A nanobody against ribonuclease VapC

The target was ribonuclease VapC from unclassified Syntrophaceae: MSAEQFLVDTTVWVNFFRGGNDSLKERMAGLIADDRVCMTEIIIFELLRGARSQKEYKMLLKDFSALPALSLDAKALQTAWETAFLCRQRGLNIPALDTLIASIAIRHGVTLMHSDRHYDLLSRHTSLKALAL

The starting nanobody, numbered sequentially along its chain, was: QVQLVESGGGLVQAGGSLRLSCTASGRTDDIRVMAWFRQAPGKERDRVSAILLLGGLKWYHDSVKGRFTISRDNAKNTVYLQMNSLKPEDTAVYYCAASDTLSVSRAENFEYWGQGTQVTVSS

This is the structural model for those sequences.
């Protein structure tokens, strides 16, 4: 039986690096050690923008590039375009990058682990599987 | 390209302690995980503990959690395994392993291996 796979959103990574939550660190250690954590370029992009030095930037790039990558392929992008338009028509103000991340998770059939209410909204209007922390 | 050298194994009575060391040399910049495996006679290699450079995360197999502690000295490129409250079931050859990736659930995902060090725990 294959184990559930997670795409971990920027908000959870920020909480992870901020520290002070030992249960989050322990949960992440187990998931990473068991190959259940995925990454995508959009999330790397958001995280690397926040690097405070060139040393930190290089370290984070190496670390995040070592995780299994989920691609923003043509189908994920088409899902994102359709989702963004639908949300706009329904009066939902969802940031563009959040829509892209959600569409990657949908395309690859993984659960998005997050701490951002926009993903809860998206899960009510799409097939996104979301786990709020 | 990366060499791993273990030390610290030996014979100890149940309830005792040992500290294993693994020093990495060569092209170590790309290593993302260092781990300890063990292999008892007639058994497959089991992952005992790992230290992932992402956030300094430490992982332990349930059978050793609370008794074993993994740590790293970055200046010496050395990883330690402090083994306390040893049991006869801990008897095995212990191997240091290293990987360039974080896809590390299986032994075959590790590219670099030490020669192994024998740990024997007597009743």
């Amino acid at each position: 039986m294959s184990a559930e796979q997670f795409l971990v959103d920027t908000t959870v990574w920020v909480n992870f690096f901020r520290g002070g939550n030992d249960s989050l660190k322990e949960r992440m250690a187990g998931l990473i050690a068991d190959d259940r954590v995925c990454m995508t370029e959009i999330i790397i992009f958001e995280l690397l923008r926040g690097a405070r030095s060139q040393k930190e930037y290089k370290m984070l790039l190496k670390d995040f590039s070592a995780l299994p990558a989920l691609s923003l392929d043509a189908k994920a992008l088409q899902t994102a375009w359709e989702t963004a338009f639908l949300c706009r028509q329904r009066g939902l103000n969802i940031p563009a990058l959040d829509t892209l991340i959600a569409s990657i998770a949908i395309r690859h059939g993984v659960t998005l682990m997050h701490s951002d209410r926009h993903y809860d909204l998206l899960s009510r209007h799409t097939s996104l599987k979301a786990l709020a922390l | 390209q990366v060499q791993l050298v273990e030390s610290g194994g030996g014979l100890v009575q149940a309830g005792g302690s040992l500290r294993l060391s693994c020093t990495a040399s060569g092209r170590t910049d790309d290593i993302r995980v260092m781990a300890w495996f063990r292999q008892a006679p007639g058994k497959e290699r089991d992952r005992v503990s790992a230290i992932l450079l992402l956030g300094g995360l430490k992982w332990y197999h349930d059978s050793v959690k609370g008794r074993f502690t993994i740590s790293r000295d970055n200046a010496k490129n050395t990883v330690y395994l402090q083994m306390n409250s040893l049991k006869p079931e801990d008897t095995a050859v212990y191997y240091c392993a290293a990987s360039d990736t974080l896809s590390v659930s299986r032994a075959e995902n590790f590219e670099y291996w030490g020669q192994g060090t024998q740990v024997t725990v007597s009743s």

All structures and effects on binding were computed rather than measured.

The first mutant changed serine 103 to isoleucine in the binder's CDR3, where the serine grazed the target's Asp35, Ala66 and Pro68. In this variant, predicted recognition of the target was poorer than in the starting design, which remained the running best. No reliable pose emerged, but a hydrocarbon side chain may have been a poor neighbour for Asp35.

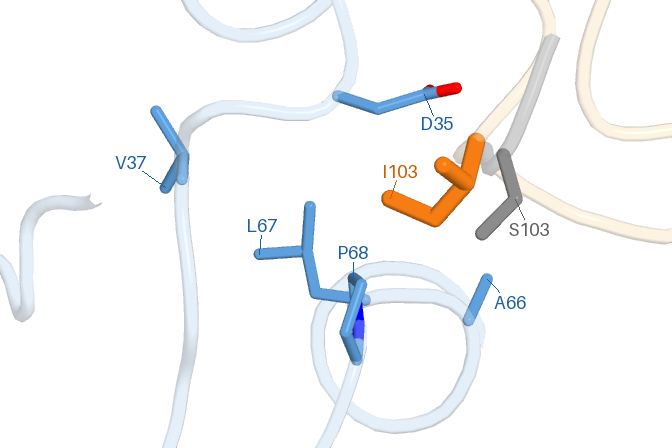
Serine 103 (gray) to isoleucine (orange), laid onto the earlier pose, with target residues including Asp35, Ala66 and Pro68 in blue. These views use one predicted model apiece and draw its polar contacts as dashes; the text follows the consensus of the predictions, so the two can differ.

The second mutant changed valine 104 to asparagine in CDR3, where the backbone hydrogen-bonded to the target's Asp35. After this edit, the binder was expected to bind more loosely. Its placement was uncertain; perhaps the branched valine had helped hold the loop in shape.

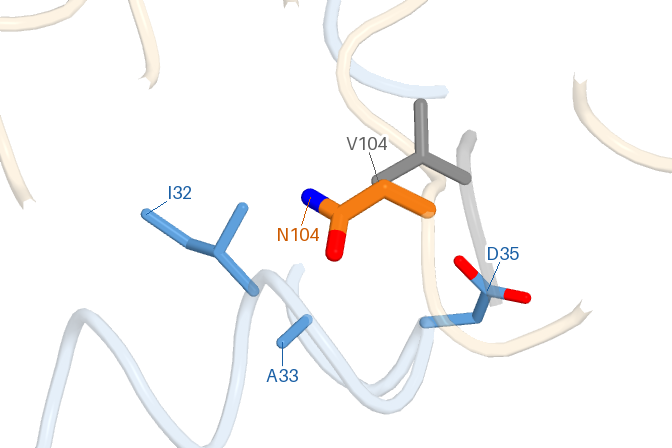
Valine 104 to asparagine, with target Ile32, Ala33 and Asp35.

The third mutant combined leucine 102 to isoleucine, serine 103 to arginine and serine 105 to glycine in CDR3. Leu102 had packed against the target's Ala66 and Leu67, sharing a backbone hydrogen bond with Ala66. Ser103 made only glancing contacts, while Ser105 lay against the target's Asp34 and hydrogen-bonded to Asp35. Introducing these edits raised the predicted affinity, and all three were carried forward.

Ile102 now rested on the target's Asp63 and Leu67, Arg103 met its Pro68 and formed a salt bridge with Asp35, and Gly105 just brushed Ala33. Elsewhere, the binder's Asp30, Arg32 and Trp59 gained contacts, while Val104 lost its hydrogen bond. The new charge pair may have helped, but no edit could be credited alone.

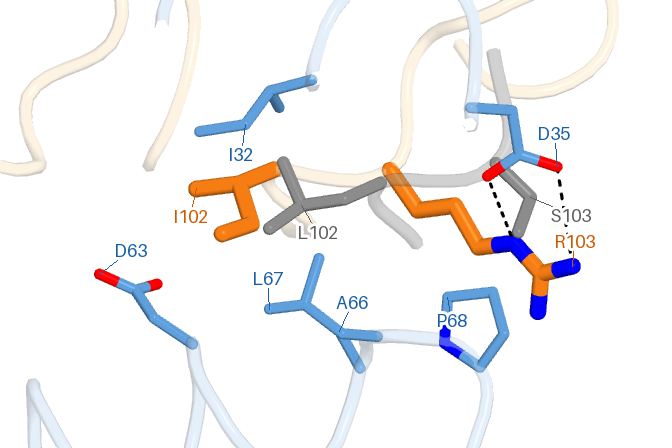
Leucine 102 to isoleucine and serine 103 to arginine, with target Asp35, Asp63, Leu67 and Pro68.

The fourth mutant changed arginine 32 to valine in CDR1. The arginine had lain against the target's Met59 and Lys62 and formed a salt bridge with Asp63. With this edit, modelled binding got much worse. There was no dependable pose, but a short, neutral valine could not have kept the salt bridge, a plausible cause.

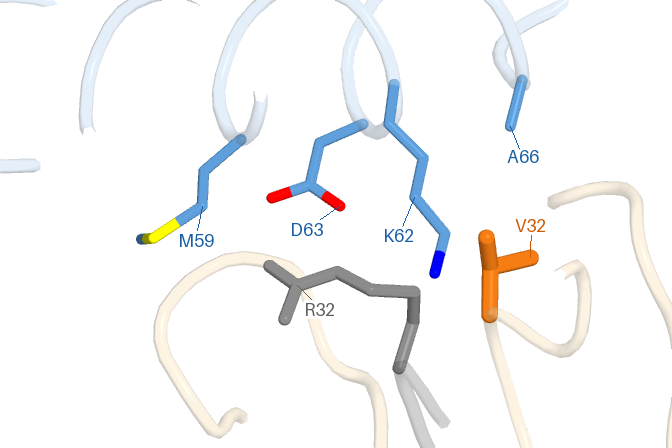
Arginine 32 to valine, with target Met59, Lys62 and Asp63.

The fifth mutant joined leucine 57 to asparagine and lysine 58 to arginine in CDR2 with arginine 103 to tyrosine. Leu57 had nestled among the target's Phe16, Lys25, Met28 and Ala29, Lys58 had skimmed Ala29, and Arg103 had engaged Asp35 and Pro68. These edits yielded a binder predicted to grip far less firmly than the running best. It could not be placed with confidence. A polar asparagine on a largely nonpolar patch was one possible cause among several.

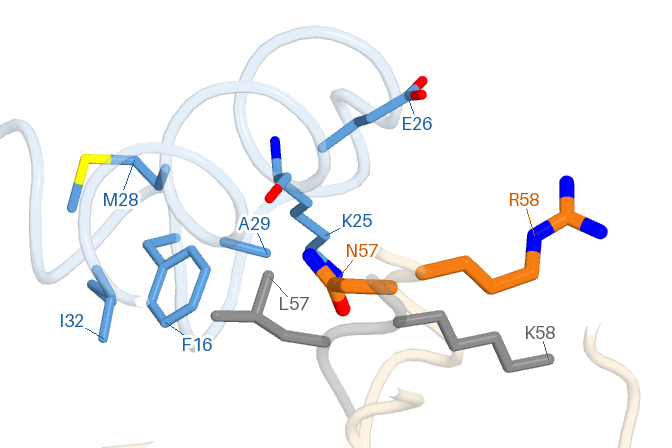
Leucine 57 to asparagine and lysine 58 to arginine, with target Phe16, Lys25, Met28 and Ala29.

The sixth mutant carried arginine 32 to isoleucine with two CDR2 edits, glycine 55 to aspartate and tryptophan 59 to isoleucine. Arg32 had paired with the target's Asp63, the Gly55 backbone had hydrogen-bonded to its Lys25, and Trp59 had covered Ala29 and Ala33. In this variant, computed recognition was far poorer than in the running best. No clear pose was found. Losing the salt bridge, the glycine's flexibility or the broad indole ring could each have contributed.

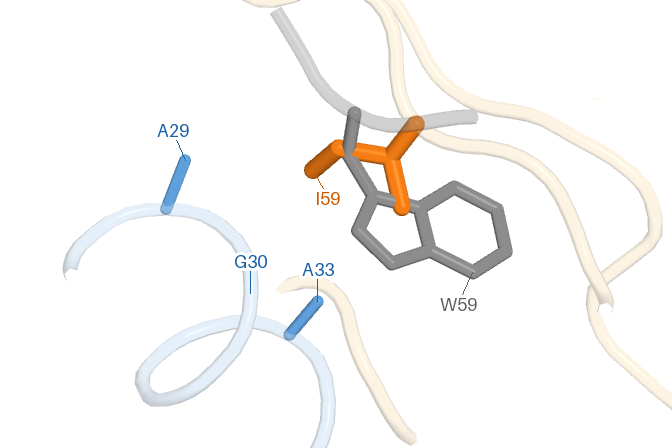
Tryptophan 59 to isoleucine, with target Ala29, Gly30 and Ala33.

The seventh mutant changed leucine 54 to glycine in CDR2, removing a side chain that touched the target's Trp13, Phe17 and Asp63. After this edit, the binder was expected to bind about as before, and the leucine was kept. Gly54 made no lasting contact, but the binder's Leu53 reached the target's Phe16, and the backbones of Val104 and Gly105 bonded to its Asp35. These gains may have offset the lost packing.

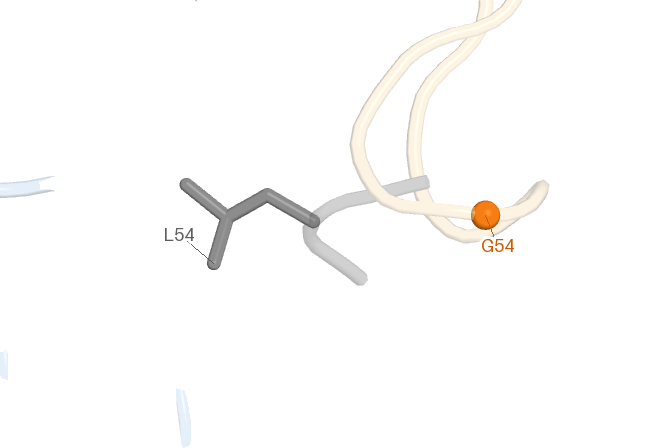
Leucine 54 to glycine, with the old binder laid onto the new pose and no target residue near enough to draw.

The eighth mutant changed leucine 54 to glutamate, at the same spot beside the target's Trp13, Phe17 and Asp63. Introducing this edit sharply lowered the predicted affinity. The pose was unresolved. Since glycine had been tolerated, the likely trouble was a negative charge beside aromatic rings and an aspartate, more than the missing leucine.

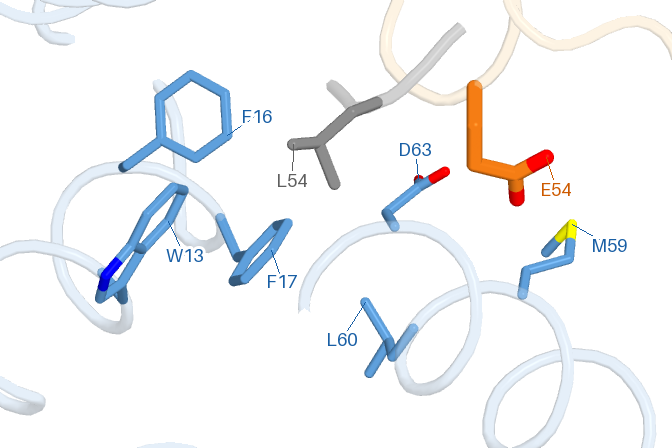
Leucine 54 to glutamate, laid onto the earlier pose, with target Trp13, Phe17 and Asp63.

The ninth mutant changed serine 99 to alanine, at a CDR3 position with no persistent target contact. Here modelled binding got better, and the edit joined the running best. Ala99 made no steady contact either, so the interface did not explain the gain; an effect on loop shape was possible.

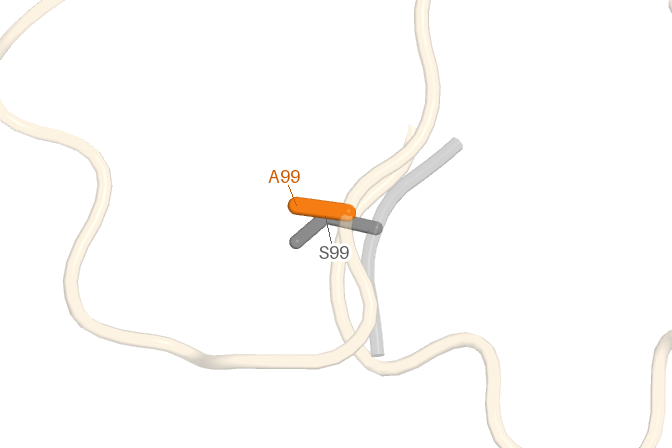
Serine 99 to alanine, with no target residue near enough to draw.

The tenth mutant changed arginine 106 to aspartate in CDR3, where the arginine only brushed the target's Asp35. This edit yielded a binder predicted to grip less firmly than the running best. Asp106 found no stable partner. The binder's Val104 gained packing against the target's Ala33, but Asp100 lost a backbone hydrogen bond to the target's Lys62. Reversing a charge near an acidic surface may have been unfavourable.

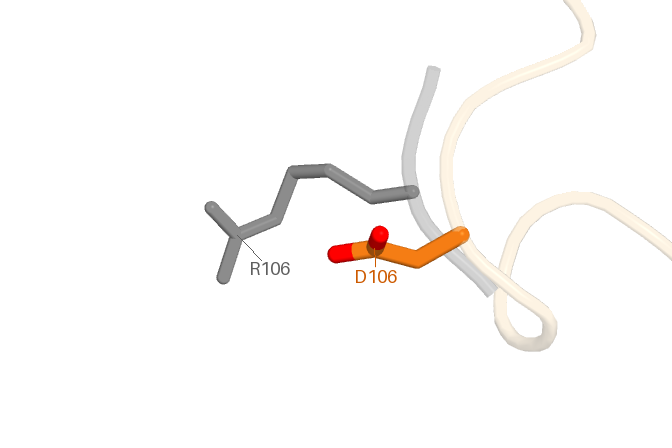
Arginine 106 to aspartate, with no target residue near enough to draw.

The eleventh mutant changed valine 104 to lysine. In the running best, the valine's backbone had regained its bond to the target's Asp35. In the lysine variant, predicted recognition was far poorer. Lys104 merely grazed the target's Ile32 and Ala33, and both the Asp35 bond and the bond from Asp100 to the target's Lys62 disappeared. As with asparagine, replacing the compact valine may have unsettled the loop.

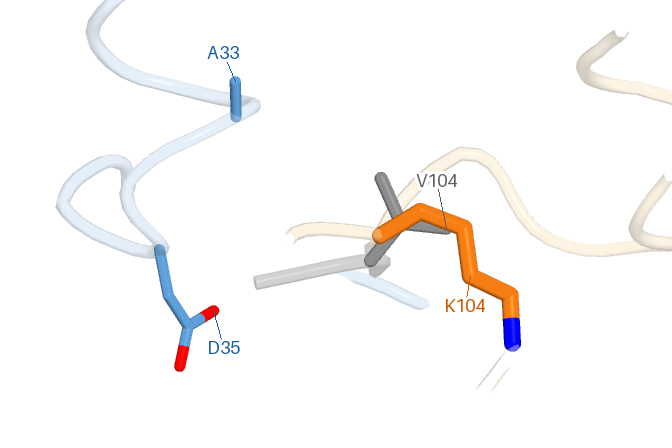
Valine 104 to lysine, with target Ala33 and Asp35.

The twelfth mutant changed arginine 103 to leucine. By then the arginine lay against the target's Pro68 without its earlier salt bridge. After this edit, the binder was expected to bind much more loosely. No trustworthy pose resulted. Together with the isoleucine mutant, this suggested that purely aliphatic side chains did not suit the site near the target's Asp35.

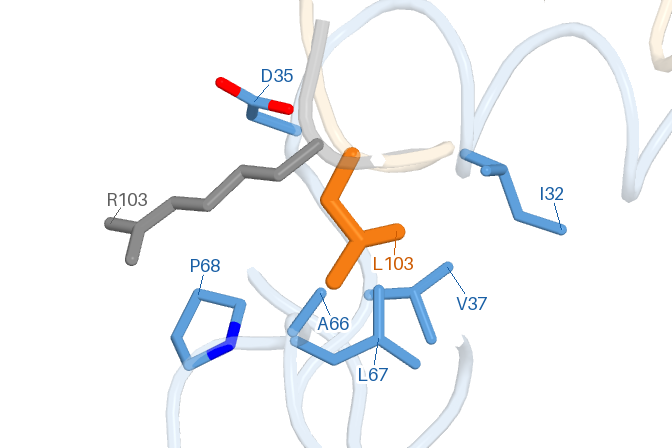
Arginine 103 to leucine, laid onto the earlier pose, with target Asp35 and Pro68.

The thirteenth mutant changed isoleucine 102 to valine, shortening a side chain that touched the target's Ile32, Asp63 and Leu67. Introducing this edit lowered the computed affinity. Val102 still met Asp63 and Leu67 but no longer reached Ile32, so one carbon's worth of hydrophobic packing probably mattered.

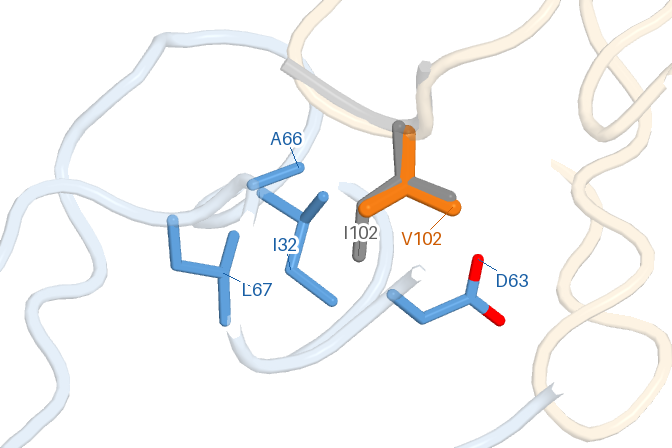
Isoleucine 102 to valine, with target Ile32, Asp63 and Leu67.

The fourteenth mutant changed leucine 54 to arginine, where the leucine rested on the target's Trp13 and Phe17. With this edit, predicted binding got much worse. Arg54 touched the target's Phe17 and Met59 and formed a salt bridge with Glu56, but left Trp13, while Leu57 lost contact with the target's Ala29. Either charge thus seemed costly beside this aromatic patch, even with a partner available.

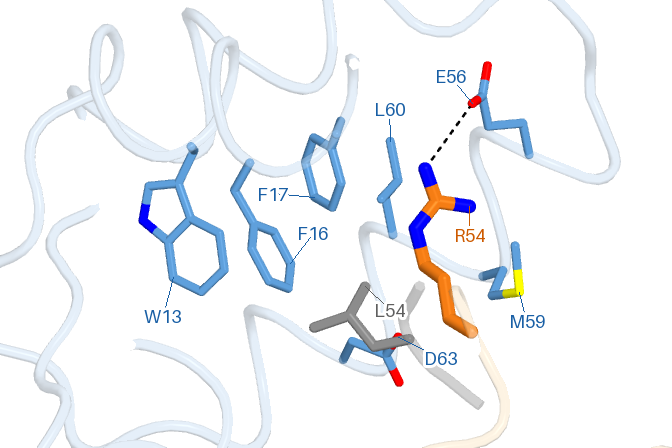
Leucine 54 to arginine, with target Trp13, Phe17, Glu56 and Met59.

The fifteenth mutant combined aspartate 30 to glutamate in CDR1, leucine 57 to valine and isoleucine 102 to tryptophan. Asp30 had held the target's Lys62 by a salt bridge and a backbone hydrogen bond. Leu57 had touched its Phe16, Lys25 and Ala29, and Ile102 its Ile32, Asp63 and Leu67. The edits yielded a binder modelled to grip far less firmly than the running best. Its position was uncertain. Each edit broadly preserved chemistry but altered size, which suggested a problem of fit.

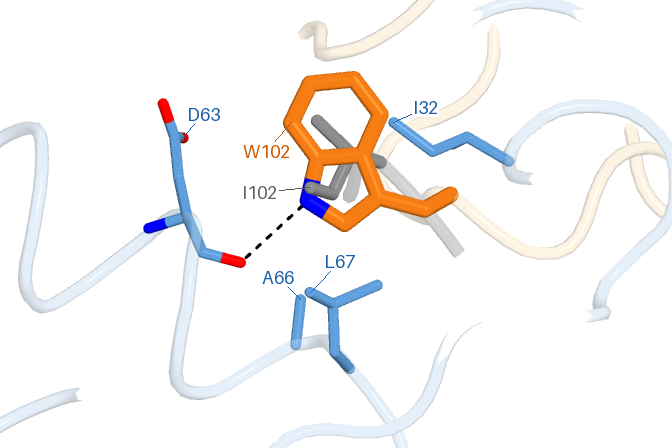
Isoleucine 102 to tryptophan, with target Ile32, Asp63 and Leu67.

The sixteenth mutant carried arginine 32 to lysine, leucine 57 to tryptophan and tryptophan 59 to lysine. Arg32 had engaged the target's Lys62 and Asp63, Leu57 the patch around its Phe16, and Trp59 its Ala29 and Ala33. In this variant, predicted recognition was far poorer than in the running best. Without a credible pose, crowding at position 57 and lost nonpolar cover at 59 remained conjectures.

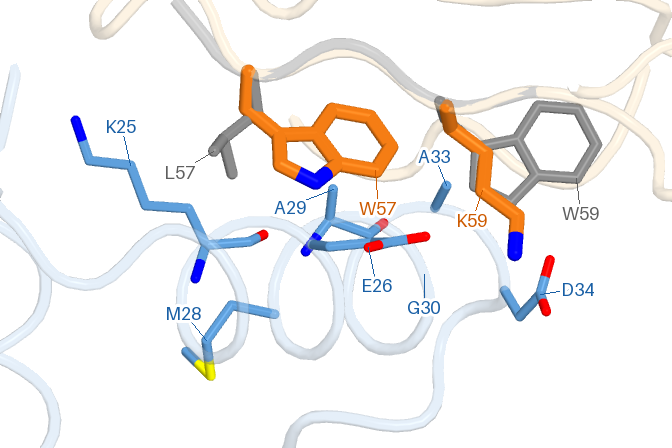
Leucine 57 to tryptophan and tryptophan 59 to lysine, laid onto the earlier pose, with target Lys25, Ala29 and Ala33.

The seventeenth mutant changed aspartate 100 to glutamate in CDR3, where the backbone hydrogen-bonded to the target's Lys62. After this edit, the binder was expected to bind more tightly, and it became the running best. Glu100 only skimmed Lys62, so the contacts did not account for the gain.

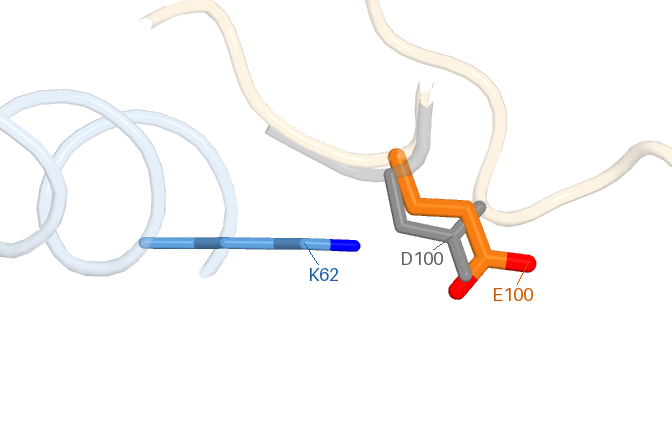
Aspartate 100 to glutamate, with target Lys62.

The eighteenth mutant combined leucine 54 to phenylalanine, arginine 103 to tryptophan and glycine 105 to asparagine. Leu54 had touched the target's Trp13 and Phe17, Arg103 its Pro68, and the Gly105 backbone had bonded to its Ala33 and Asp35. Introducing these edits greatly lowered the predicted affinity.

The pose shifted. Phe54 met the target's Phe16 and Phe17, Asn105 lay on Ala33, and Trp103 settled among Trp13, Ile32, Asp63, Phe64 and Leu67. The binder's Glu100 and Thr101 engaged the target's Lys62 as Asp30 released it, and Leu52 parted from the target's Ile32. The new packing apparently did not repay the loss of the original arrangement.

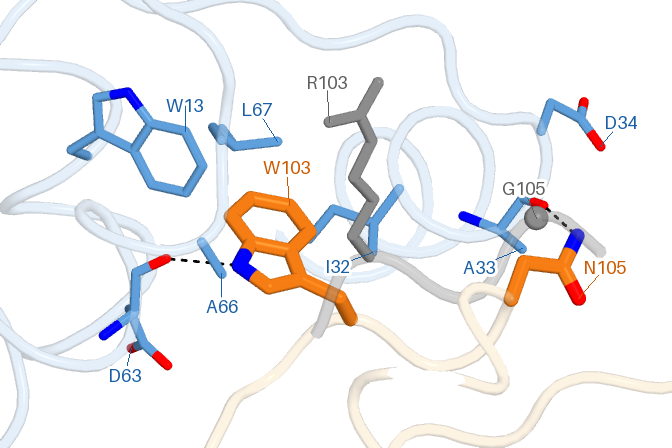
Arginine 103 to tryptophan and glycine 105 to asparagine, with target Trp13, Ile32, Ala33, Asp63 and Leu67.

The best design overall was the seventeenth mutant, carrying Ala99, Glu100, Ile102, Arg103 and Gly105. It was predicted to bind far better than the start, with moderate confidence in its interface. Its sequence was: QVQLVESGGGLVQAGGSLRLSCTASGRTDDIRVMAWFRQAPGKERDRVSAILLLGGLKWYHDSVKGRFTISRDNAKNTVYLQMNSLKPEDTAVYYCAAAETIRVGRAENFEYWGQGTQVTVSS

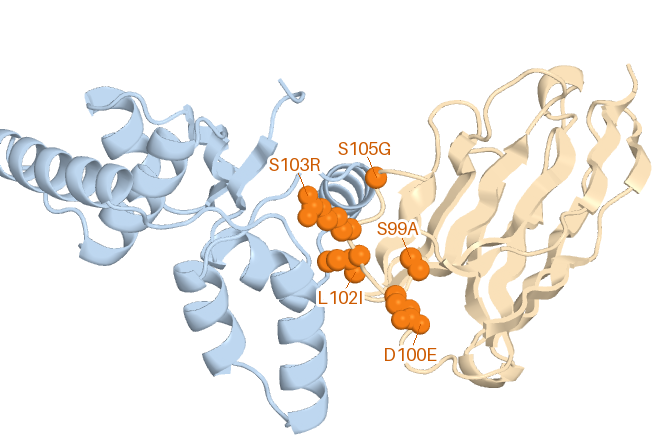
The final complex, with the target pale blue, the binder pale orange and side chains that differ from the start as orange spheres.

The predictions favoured a binder that covered the target's helices with nonpolar side chains: Leu52 and Ile102 on the target's Ile32, Leu54 on Trp13 and Phe17, Leu57 on Phe16, and Trp59 over Ala29 and Ala33. Around these, the binder's Asp30, Arg32, Arg47 and Lys65 paired with the target's Lys62, Asp63, Asp34 and Glu26, respectively, though only Arg32 of the four was tested alone. In CDR3, the predictions preferred Ala99, Glu100 and Arg103, with Val104 and Gly105 offering their backbones to the target's Asp35. They disfavoured a charge at binder position 54, loss of arginine at 32, a shorter side chain at 102, an aliphatic one at 103, a polar or charged one at 104, and an acid at 106.